# Editing a minibinder against Arabidopsis DSP5

The starting design is a 65-residue minibinder that lays two helices across a mostly helical face of DSP5, an inositol diphosphatase from Arabidopsis thaliana.

Target sequence: MGLIVDDDNDGEVLIPPPNFSMVEDEIYRSGFPELENFGFLSTLNLRSIIYLCPEPYPEDNLKSLASNNIKLFQFGIEGKTDPPTPMPKDTVLSALRVLVDVRNHPILIHCKRGKHRTGCLVGCLRKVQNWCLSSVLEEYQKCAGLKWRQRDLRFIEDFDVLRLKQCLYSIIYQYNGYGLKRRKLLYQEENVVQEQQKPQATKG

Starting binder: MESALQRLFKIQRLFKKIMEYLDSLLENGYSEEEVDEIIEENKEFFEAMFKQFEEILEEFEEEFQ

Modelled complex:
């Protein structure tokens, strides 16, 4: 995606963050946005950001999020390590839970470069969308370019889509218990309450 | 190519818009009792939406068994 010029204030240039693209309607991905990118990001009317790095979000970026009422969900995943460590399954599942809840949309997923950690999360989403595996892996490799990683491909291949089933049921229970009998959707409070429910243990 | 998840996204978005509309009625001076009456007058619609939610999740489970 190249530079996007909006005609709002004559001559303003809106600069997307690196490796920016649309995953699908209301879901976007990129590398790390700098302050110069927030004019562009404001055009997306983002409700939230999934941030996949362990480092604290910079204070200036946090101020931009606050002024735009954008909620930050941080799921710290170490980048390149020595020795290499596996992609953390439970952390990615937690990020997916946020991603599949439309109360958080429009939503931007990003890490540092928008390739590996972001690509793993998007690959898992594509599997949940029932894309054939070859198409899922092809998208990951296209976005990662020459620096694709075999461990990321194996992680996507091995991801168990049925683990997301319980998260989707939890979201539905919030709608049923809250939306029909209480009119406000309080994402954070109601998500905490559902943590008291027992996980599905029995399989037929 | 519409997956079960994409259909879940669509029905979630509809539900979100409806809830936002009901909240706006409170902001515009409706009482909670008046909004509750609107919900009750339309309870069959809401029950059908929730049932459709569950049916799509059952289909999701079947896609990945």
């Amino acid at each position: 995606m190249g530079l996007i010029v909006d005609d709002d204030n004559d001559g303003e240039v809106l600069i997307p963050p690196p490796n920016f693209s649309m995953v699908e309607d209301e879901i976007y991905r990129s590398g790390f946005p700098e302050l110069e990118n927030f004019g562009f990001l404001s055009t997306l009317n983002l409700r939230s950001i999934i941030y996949l790095c362990p480092e604290p979000y910079p204070e200036d970026n946090l101020k931009s999020l606050a002024s735009n009422n954008i909620k930050l969900f941080q799921f710290g995943i170490e980048g390149k390590t020595d020795p290499p460590t596996p992609m953390p399954k439970d952390t990615v599942l937690s990020a997916l839970r946020v991603l599949v809840d439309v109360r958080n949309h429009p939503i931007l997923i990003h890490c540092k470069r928008g390739k590996h950690r972001t690509g793993c999360l998007v690959g898992c989403l594509r599997k949940v969308q029932n894309w054939c595996l070859s198409s899922v892996l092809e998208e990951y490799q296209k976005c990662a370019g020459l620096k694709w990683r075999q461990r990321d491909l194996r992680f996507i291949e091995d991801f168990d889509v049925l683990r997301l089933k319980q998260c989707l049921y939890s979201i539905i229970y919030q709608y049923n218990g809250y939306g029909l009998k209480r009119r406000k959707l309080l994402y954070q409070e109601e998500n905490v309450v559902q943590e008291q429910q027992k996980p599905q243990a029995t399989k037929g | 190519m519409e997956s079960a998840l994409q259909r879940l996204f669509k029905i979630q978005r509809l539900f979100k818009k409806i809830m936002e509309y009901l909240d706006s009625l409170l902001e515009n001076g409706y009482s909670e009792e008046e909004v509750d009456e609107i919900i009750e007058e339309n309870k069959e619609f809401f029950e059908a939406m929730f049932k459709q939610f569950e049916e799509i999740l059952e289909e999701f489970e079947e896609e990945f068994q």

The binder's first helix sits by target Val100, Val102 and Tyr175, while its second follows the target helix bearing Leu168 and Ile172. All structures and binding outcomes here are computer predictions, not measurements. Each candidate is built from, and compared with, the best design so far, called the reference.

## F64V

Near the binder's end, Phe64 touches target Lys127, Val128, Asn130, Val161 and Leu162. Does F64V tend to improve or spoil binding?

Result: It seems to do neither in the prediction, so the reference stays. No reliable pose emerges to explain why.

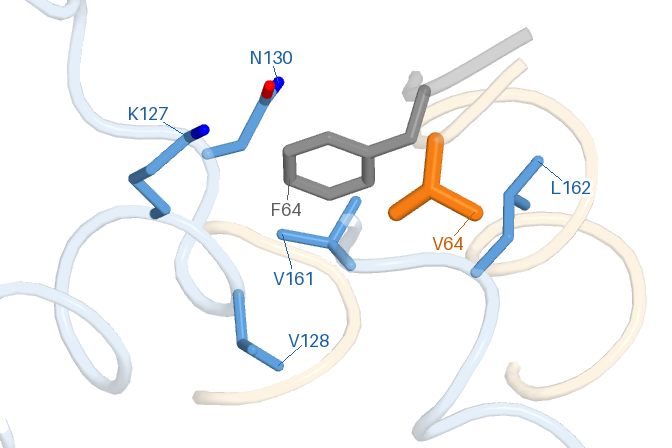
F64V beside target Val128, Val161 and Leu162, with the old side chain gray, the new one orange and target residues blue. Each close-up shows one of several predicted models, with close polar atoms joined by dashes; the text goes by what most predictions agree on, which may be fewer bonds.

## Q12V

Gln12, in the binder's first helix, hydrogen-bonds to target Tyr175 and the backbone of Val100 and Val102. Were the binder to carry Q12V, how would it fare?

Result: Likely worse than the reference. The pose is uncertain, but valine may lack the reach and polarity this site prefers.

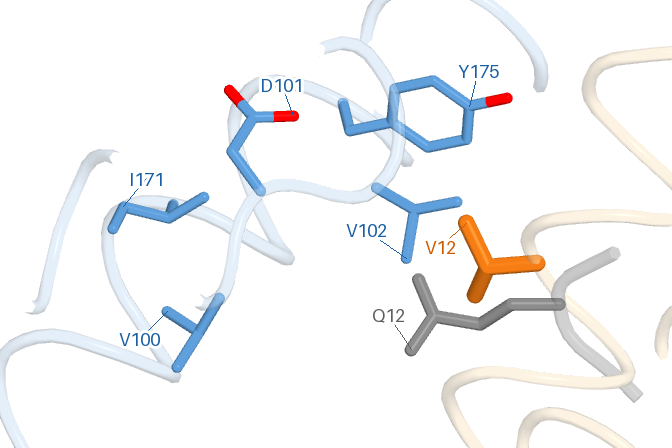
Q12V beside target Val100, Val102 and Tyr175.

## L57A

Leu57, in the binder's second helix, rests against target Leu168, Tyr169 and Ile172. What does L57A do to binding strength?

Result: Predicted strength decreases. There is no dependable pose, though alanine plausibly leaves this hydrophobic patch underfilled.

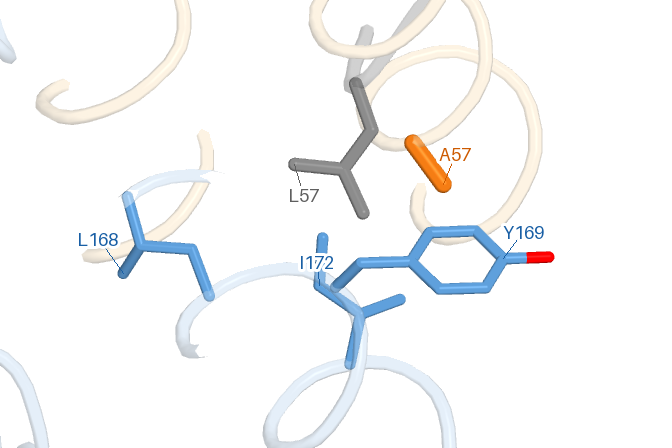
L57A beside target Leu168, Tyr169 and Ile172.

## E54Y

One turn earlier, binder Glu54 makes no lasting target contact. Would E54Y make binding worse or better?

Result: Better, as modelled, and this becomes the reference. Tyr54 lies against target Tyr169 and Ile172, probably extending the hydrophobic seal around binder Leu57.

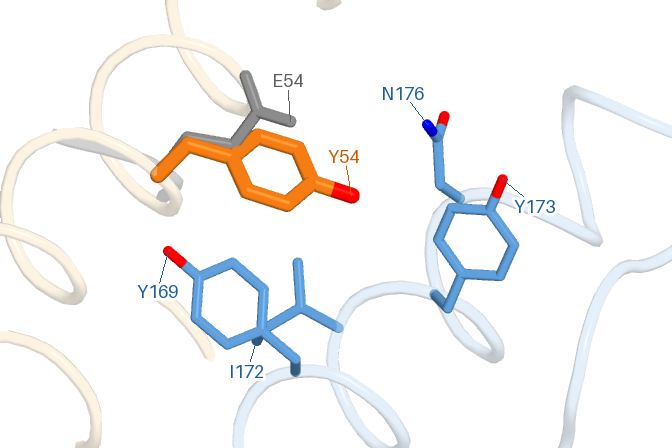
E54Y beside target Tyr169, Ile172 and Tyr173.

## D36N+F50T

In the binder's second helix, Asp36 has no steady partner, while Phe50 touches target Ile172, Tyr175 and Asn176. Does D36N+F50T improve or spoil binding?

Result: It badly spoils predicted binding. Asn36 meets target Leu180, and Thr50 hydrogen-bonds to target Asn176. Lost aromatic packing may contribute, but neither edit is tested alone.

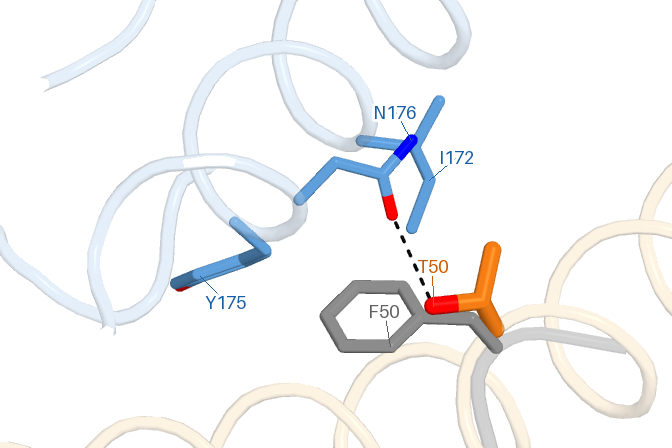
F50T beside target Ile172, Tyr175 and Asn176.

## F15M+F50T+F60W

Binder Phe15 touches target Tyr175, Phe50 touches target Ile172, Tyr175 and Asn176, and Phe60 touches target Val128, Lys165 and Leu168. How would F15M+F50T+F60W fare?

Result: Likely better than the reference, and all three edits carry forward. Met15 keeps target Tyr175, and Thr50 keeps target Ile172. Trp60 adds target Val161 and Leu162 and hydrogen-bonds to the Val128 backbone.

Tryptophan's larger ring and NH donor offer a plausible explanation, though the credit cannot be assigned. F50T appears in both a loss and a gain, so its own effect is unclear.

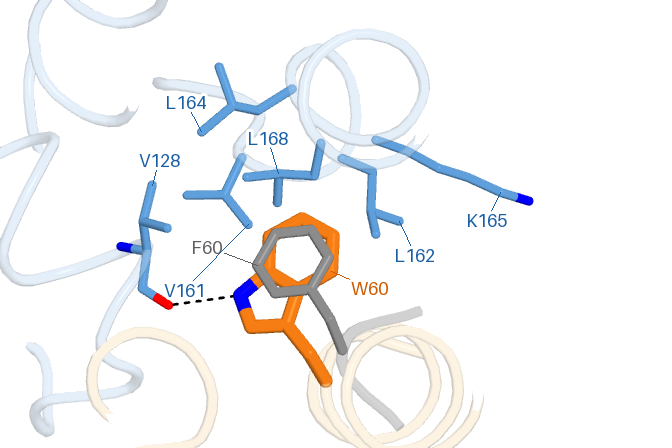
F60W beside target Val128, Val161, Leu162 and Leu168.

## D36N+L57A

Binder Asp36 still lacks a steady partner, and Leu57 contacts target Leu168 and Tyr169. How does D36N+L57A affect binding strength?

Result: Computed strength drops sharply. Asn36 reaches target Arg182, while Ala57 retains only target Tyr169. The earlier loss with L57A alone suggests that missing bulk is partly responsible.

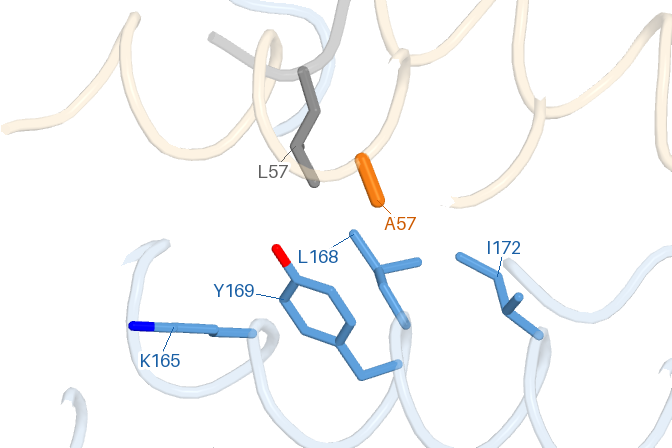
L57A near target Lys165, Leu168 and Tyr169.

## F9L

Phe9, in the binder's first helix, nestles against target Val100, Val102 and His105. Would F9L make binding worse or better?

Result: Worse, by prediction. Leu9 keeps both valines but loses target His105, suggesting that the ring spans a surface leucine cannot.

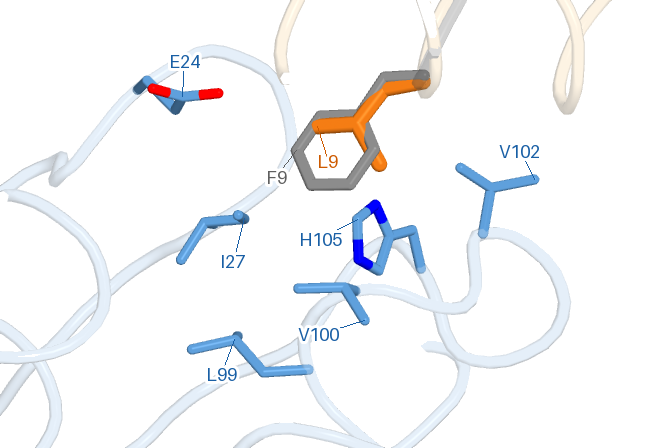
F9L beside target Val100, Val102 and His105.

## Q12D+K16W+L57Y

Binder Gln12 hydrogen-bonds to the target backbone at Val100 and Val102, and binder Lys16 does so at His105. Leu57 touches target Leu168 and Tyr169. Does Q12D+K16W+L57Y improve or spoil binding?

Result: It severely spoils modelled binding. Asp12 hydrogen-bonds to target Tyr175, Trp16 meets target Arg103 and Leu186, and Tyr57 adds target Ile172. However, the pose shifts, and those backbone bonds vanish along with binder Arg13's salt bridge to target Glu26. The new contacts may come at the expense of overall fit.

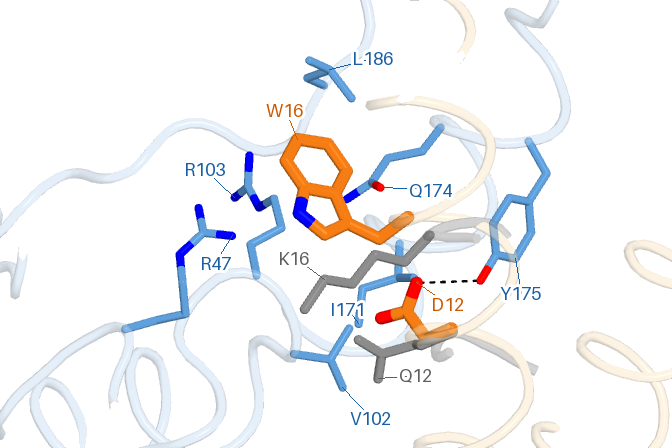
Q12D+K16W beside target Val102, Arg103 and Tyr175.

## L5I+E37Q+L57A

Binder Leu5 touches target Val128 and Gln129, Glu37 has no steady partner, and Leu57 touches target Leu168 and Tyr169. How would a binder carrying L5I+E37Q+L57A fare?

Result: Likely worse than the reference. Ile5 gains target Leu168 as Ala57 loses it, and Gln37 stays free. Given its record alone, L57A is the leading suspect.

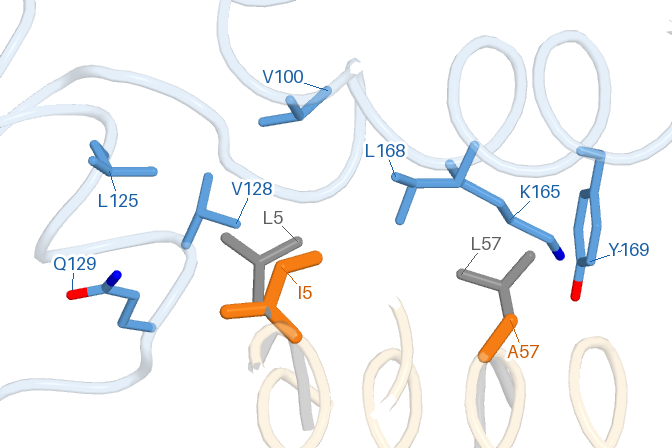
L5I+L57A beside target Val128, Leu168 and Tyr169.

## F9L+W60F

Binder Phe9 covers target Val100, Val102 and His105, while Trp60 bonds to the target's Val128 backbone and packs from Val161 to Leu168. What is the impact of F9L+W60F?

Result: Predicted binding strength falls steeply, and the binder shifts. Leu9 loses target His105, and Phe60 touches only target Lys165 and Tyr169. The drop exceeds that of F9L alone, suggesting that Trp60 matters.

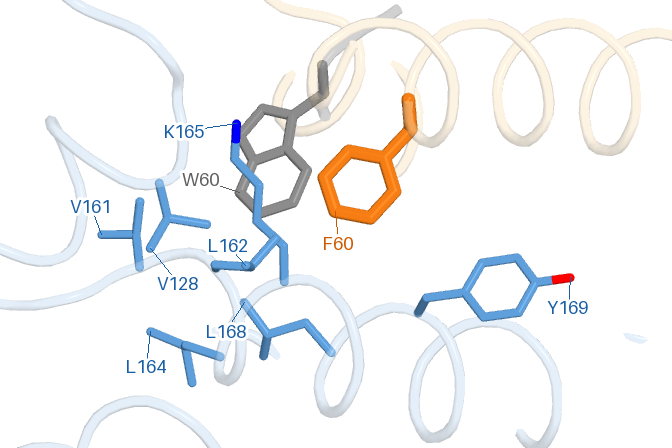
W60F beside target Val128, Lys165 and Tyr169.

## F53M

Phe53, in the binder's second helix, leans on target Ile172. Would F53M make binding worse or better?

Result: Better, as computed, giving a new reference. Met53 touches target Ile172 and Asn176, and binder Leu8 also reaches that isoleucine. A flexible chain may settle here more easily than a rigid ring. Binder Gln12 loses its bonds to the target backbone, so these appear dispensable.

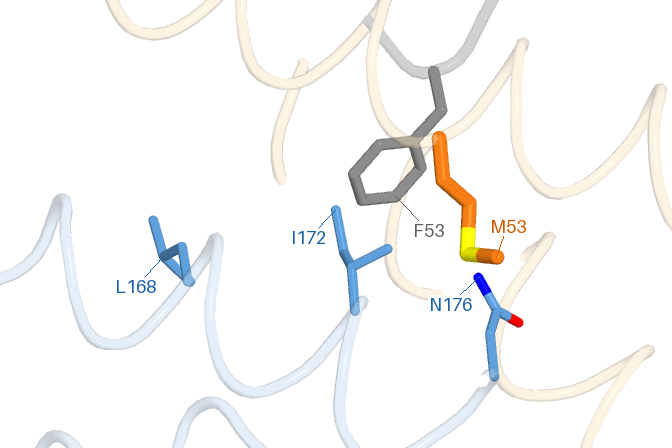
F53M beside target Leu168, Ile172 and Asn176.

## L5M

Early in the binder's first helix, Leu5 contacts target Val128 and Gln129. Does L5M tend to improve or spoil binding?

Result: It is predicted to do neither, and Leu5 stays. Met5 adds target Leu168, but small losses elsewhere may offset that.

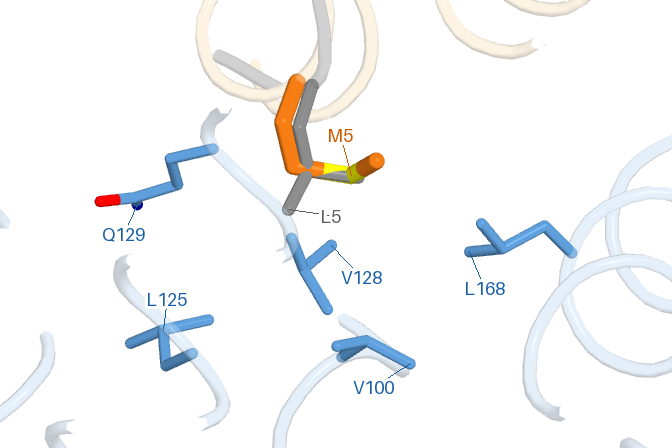
L5M beside target Val128, Gln129 and Leu168.

## D36E+W60F+F64N

Binder Asp36 grazes target Arg183. Binder Trp60 and Phe64 share target Val128, Val161 and Leu162, among other contacts. How would D36E+W60F+F64N fare?

Result: Likely far worse than the reference. Glu36 bonds to the backbone of target Leu180, but Phe60 cannot hydrogen-bond to target Val128, and Asn64 keeps only target Val161 and Leu162. Shrinking two neighboring aromatics probably loosens this end.

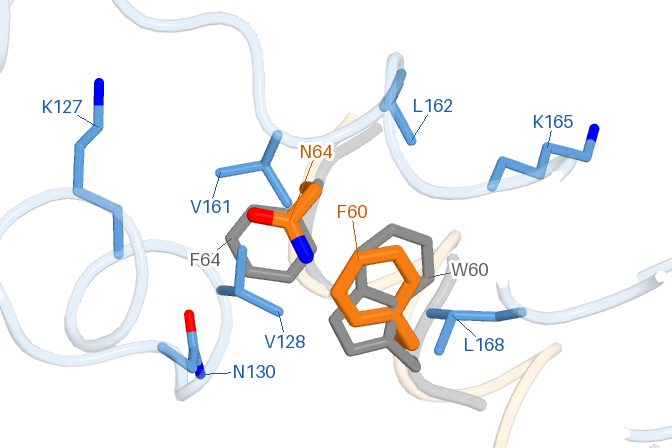
W60F+F64N beside target Val128, Val161 and Leu162.

## F9L with Met53 in place

Binder Phe9 still sits on target Val100, Val102 and His105. What does F9L do to binding strength now?

Result: Expected strength decreases. Leu9 holds only target Val102, again pointing to the value of a broad ring.

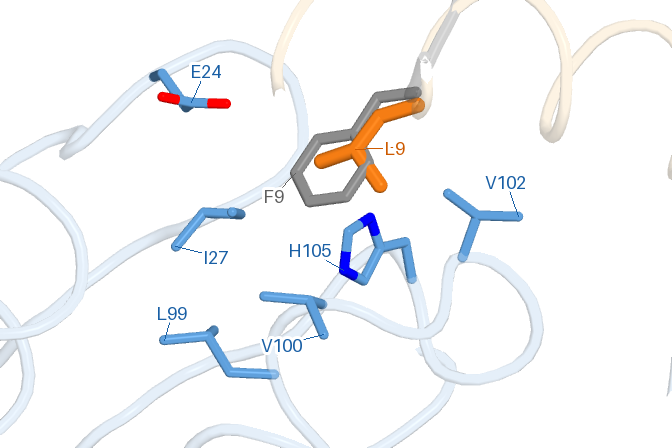
F9L near target Ile27, Val100, Val102 and His105.

## E20W+D36W

Glu20, in the binder's first helix, has no lasting contact, and Asp36 only brushes target Arg183. Would E20W+D36W make binding worse or better?

Result: Neither, in the prediction, so the reference stands. Trp20 stays free, while Trp36 meets target Tyr178, Lys181 and Val193. The contacts do not explain why this extra packing brings no gain.

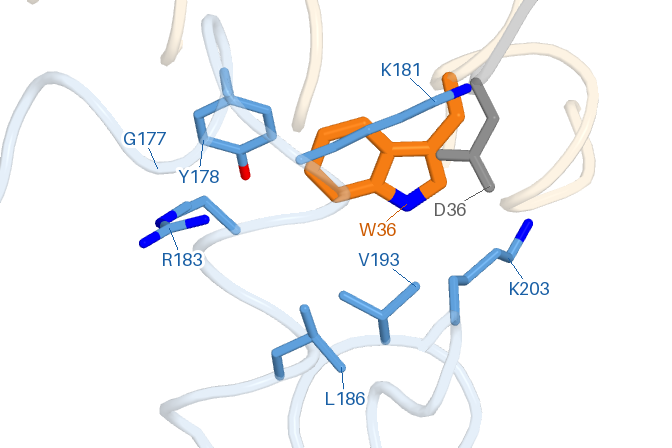
D36W beside target Tyr178, Lys181 and Val193.

## Q12H+Y54I

Binder Gln12 touches target Val102 and bonds through its own backbone to target Tyr175. Tyr54 covers target Tyr169 and Ile172. Does Q12H+Y54I improve or spoil binding?

Result: It tends to spoil predicted binding. Both positions keep their partners, and His12 adds target Ile171. Binder Ser3, Leu8 and Arg13 each lose a contact, but the cause remains unclear.

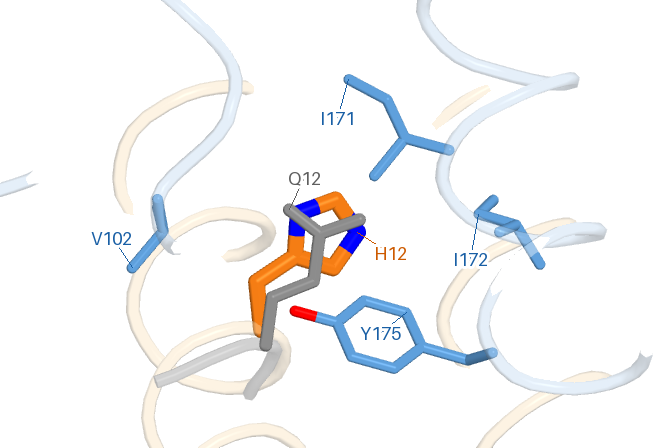
Q12H beside target Val102, Ile171 and Tyr175.

## R13Y+M19A+L57E

Binder Arg13 forms a salt bridge with target Glu26 and hydrogen bonds with Asp25 and His105. Met19 skims target Tyr175, and Leu57 covers target Leu168, Tyr169 and Ile172. How would R13Y+M19A+L57E fare?

Result: Likely far worse than the reference, with no trustworthy pose. Removing a salt bridge and putting charge on a hydrophobic patch could both hurt.

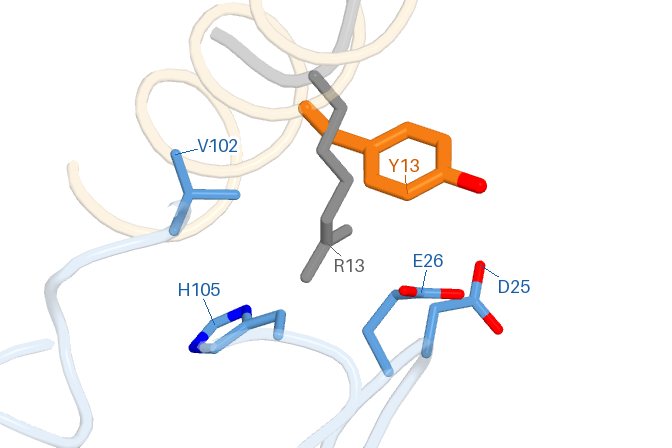
R13Y beside target Asp25, Glu26 and His105.

## Q12E+E33K

Binder Gln12 contacts target Val102 and Tyr175, while Glu33, in the binder's second helix, has no steady partner. How does Q12E+E33K affect binding strength?

Result: Predicted strength increases slightly, and both edits are kept. Glu12, similar in shape to glutamine, lies against the same two target residues, and Lys33 stays free. Binder Met19 and Phe46 gain target Leu180, which may help, but neither edit can be credited alone.

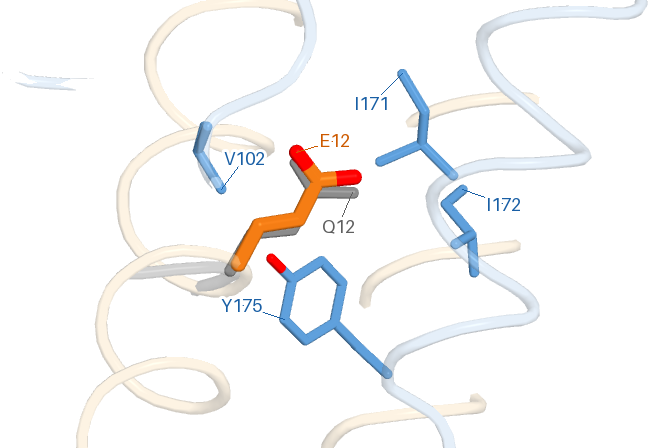
Q12E beside target Val102, Ile171 and Tyr175.

## The resulting design

The best design carries Q12E+F15M+E33K+F50T+F53M+E54Y+F60W. It is predicted to bind far better than the start, with a confidently modelled interface.

Final binder: MESALQRLFKIERLMKKIMEYLDSLLENGYSEKEVDEIIEENKEFFEAMTKQMYEILEEWEEEFQ

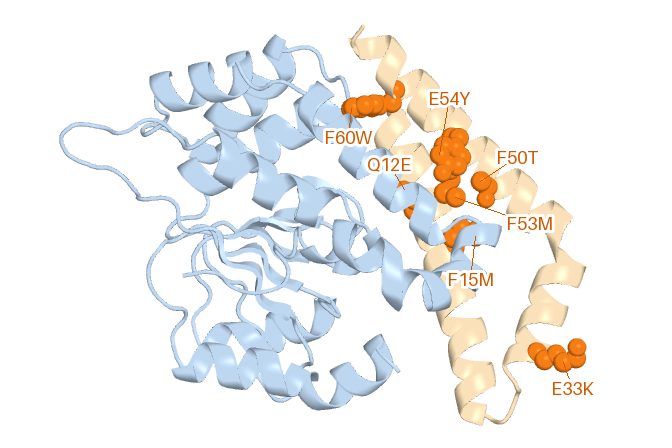
The final complex, with the target pale blue, the binder pale orange and side chains that differ from the start as orange spheres.

## What DSP5 wants from a binder

On the binder's second helix, the predictions favor a hydrophobic stripe over target Leu168, Tyr169 and Ile172, made of flexible methionine at 53, tyrosine at 54 and leucine at 57. They also favor tryptophan at 60, which combines broad packing with a hydrogen bond to the target's Val128 backbone.

On the first helix, they favor an aromatic ring at 9 that reaches target His105, and glutamine or glutamate at 12. The best design also keeps Arg13 paired with target Glu26, although that residue is never edited alone.

The predictions argue against alanine at 57, leucine at 9 and valine at 12. Combinations that put tyrosine or glutamate at 57, or give up Trp60, are also best avoided. Extra bulk at binder positions 20 and 36 brings no predicted benefit, so close fit at the central patches appears to matter more than added contacts at the edge.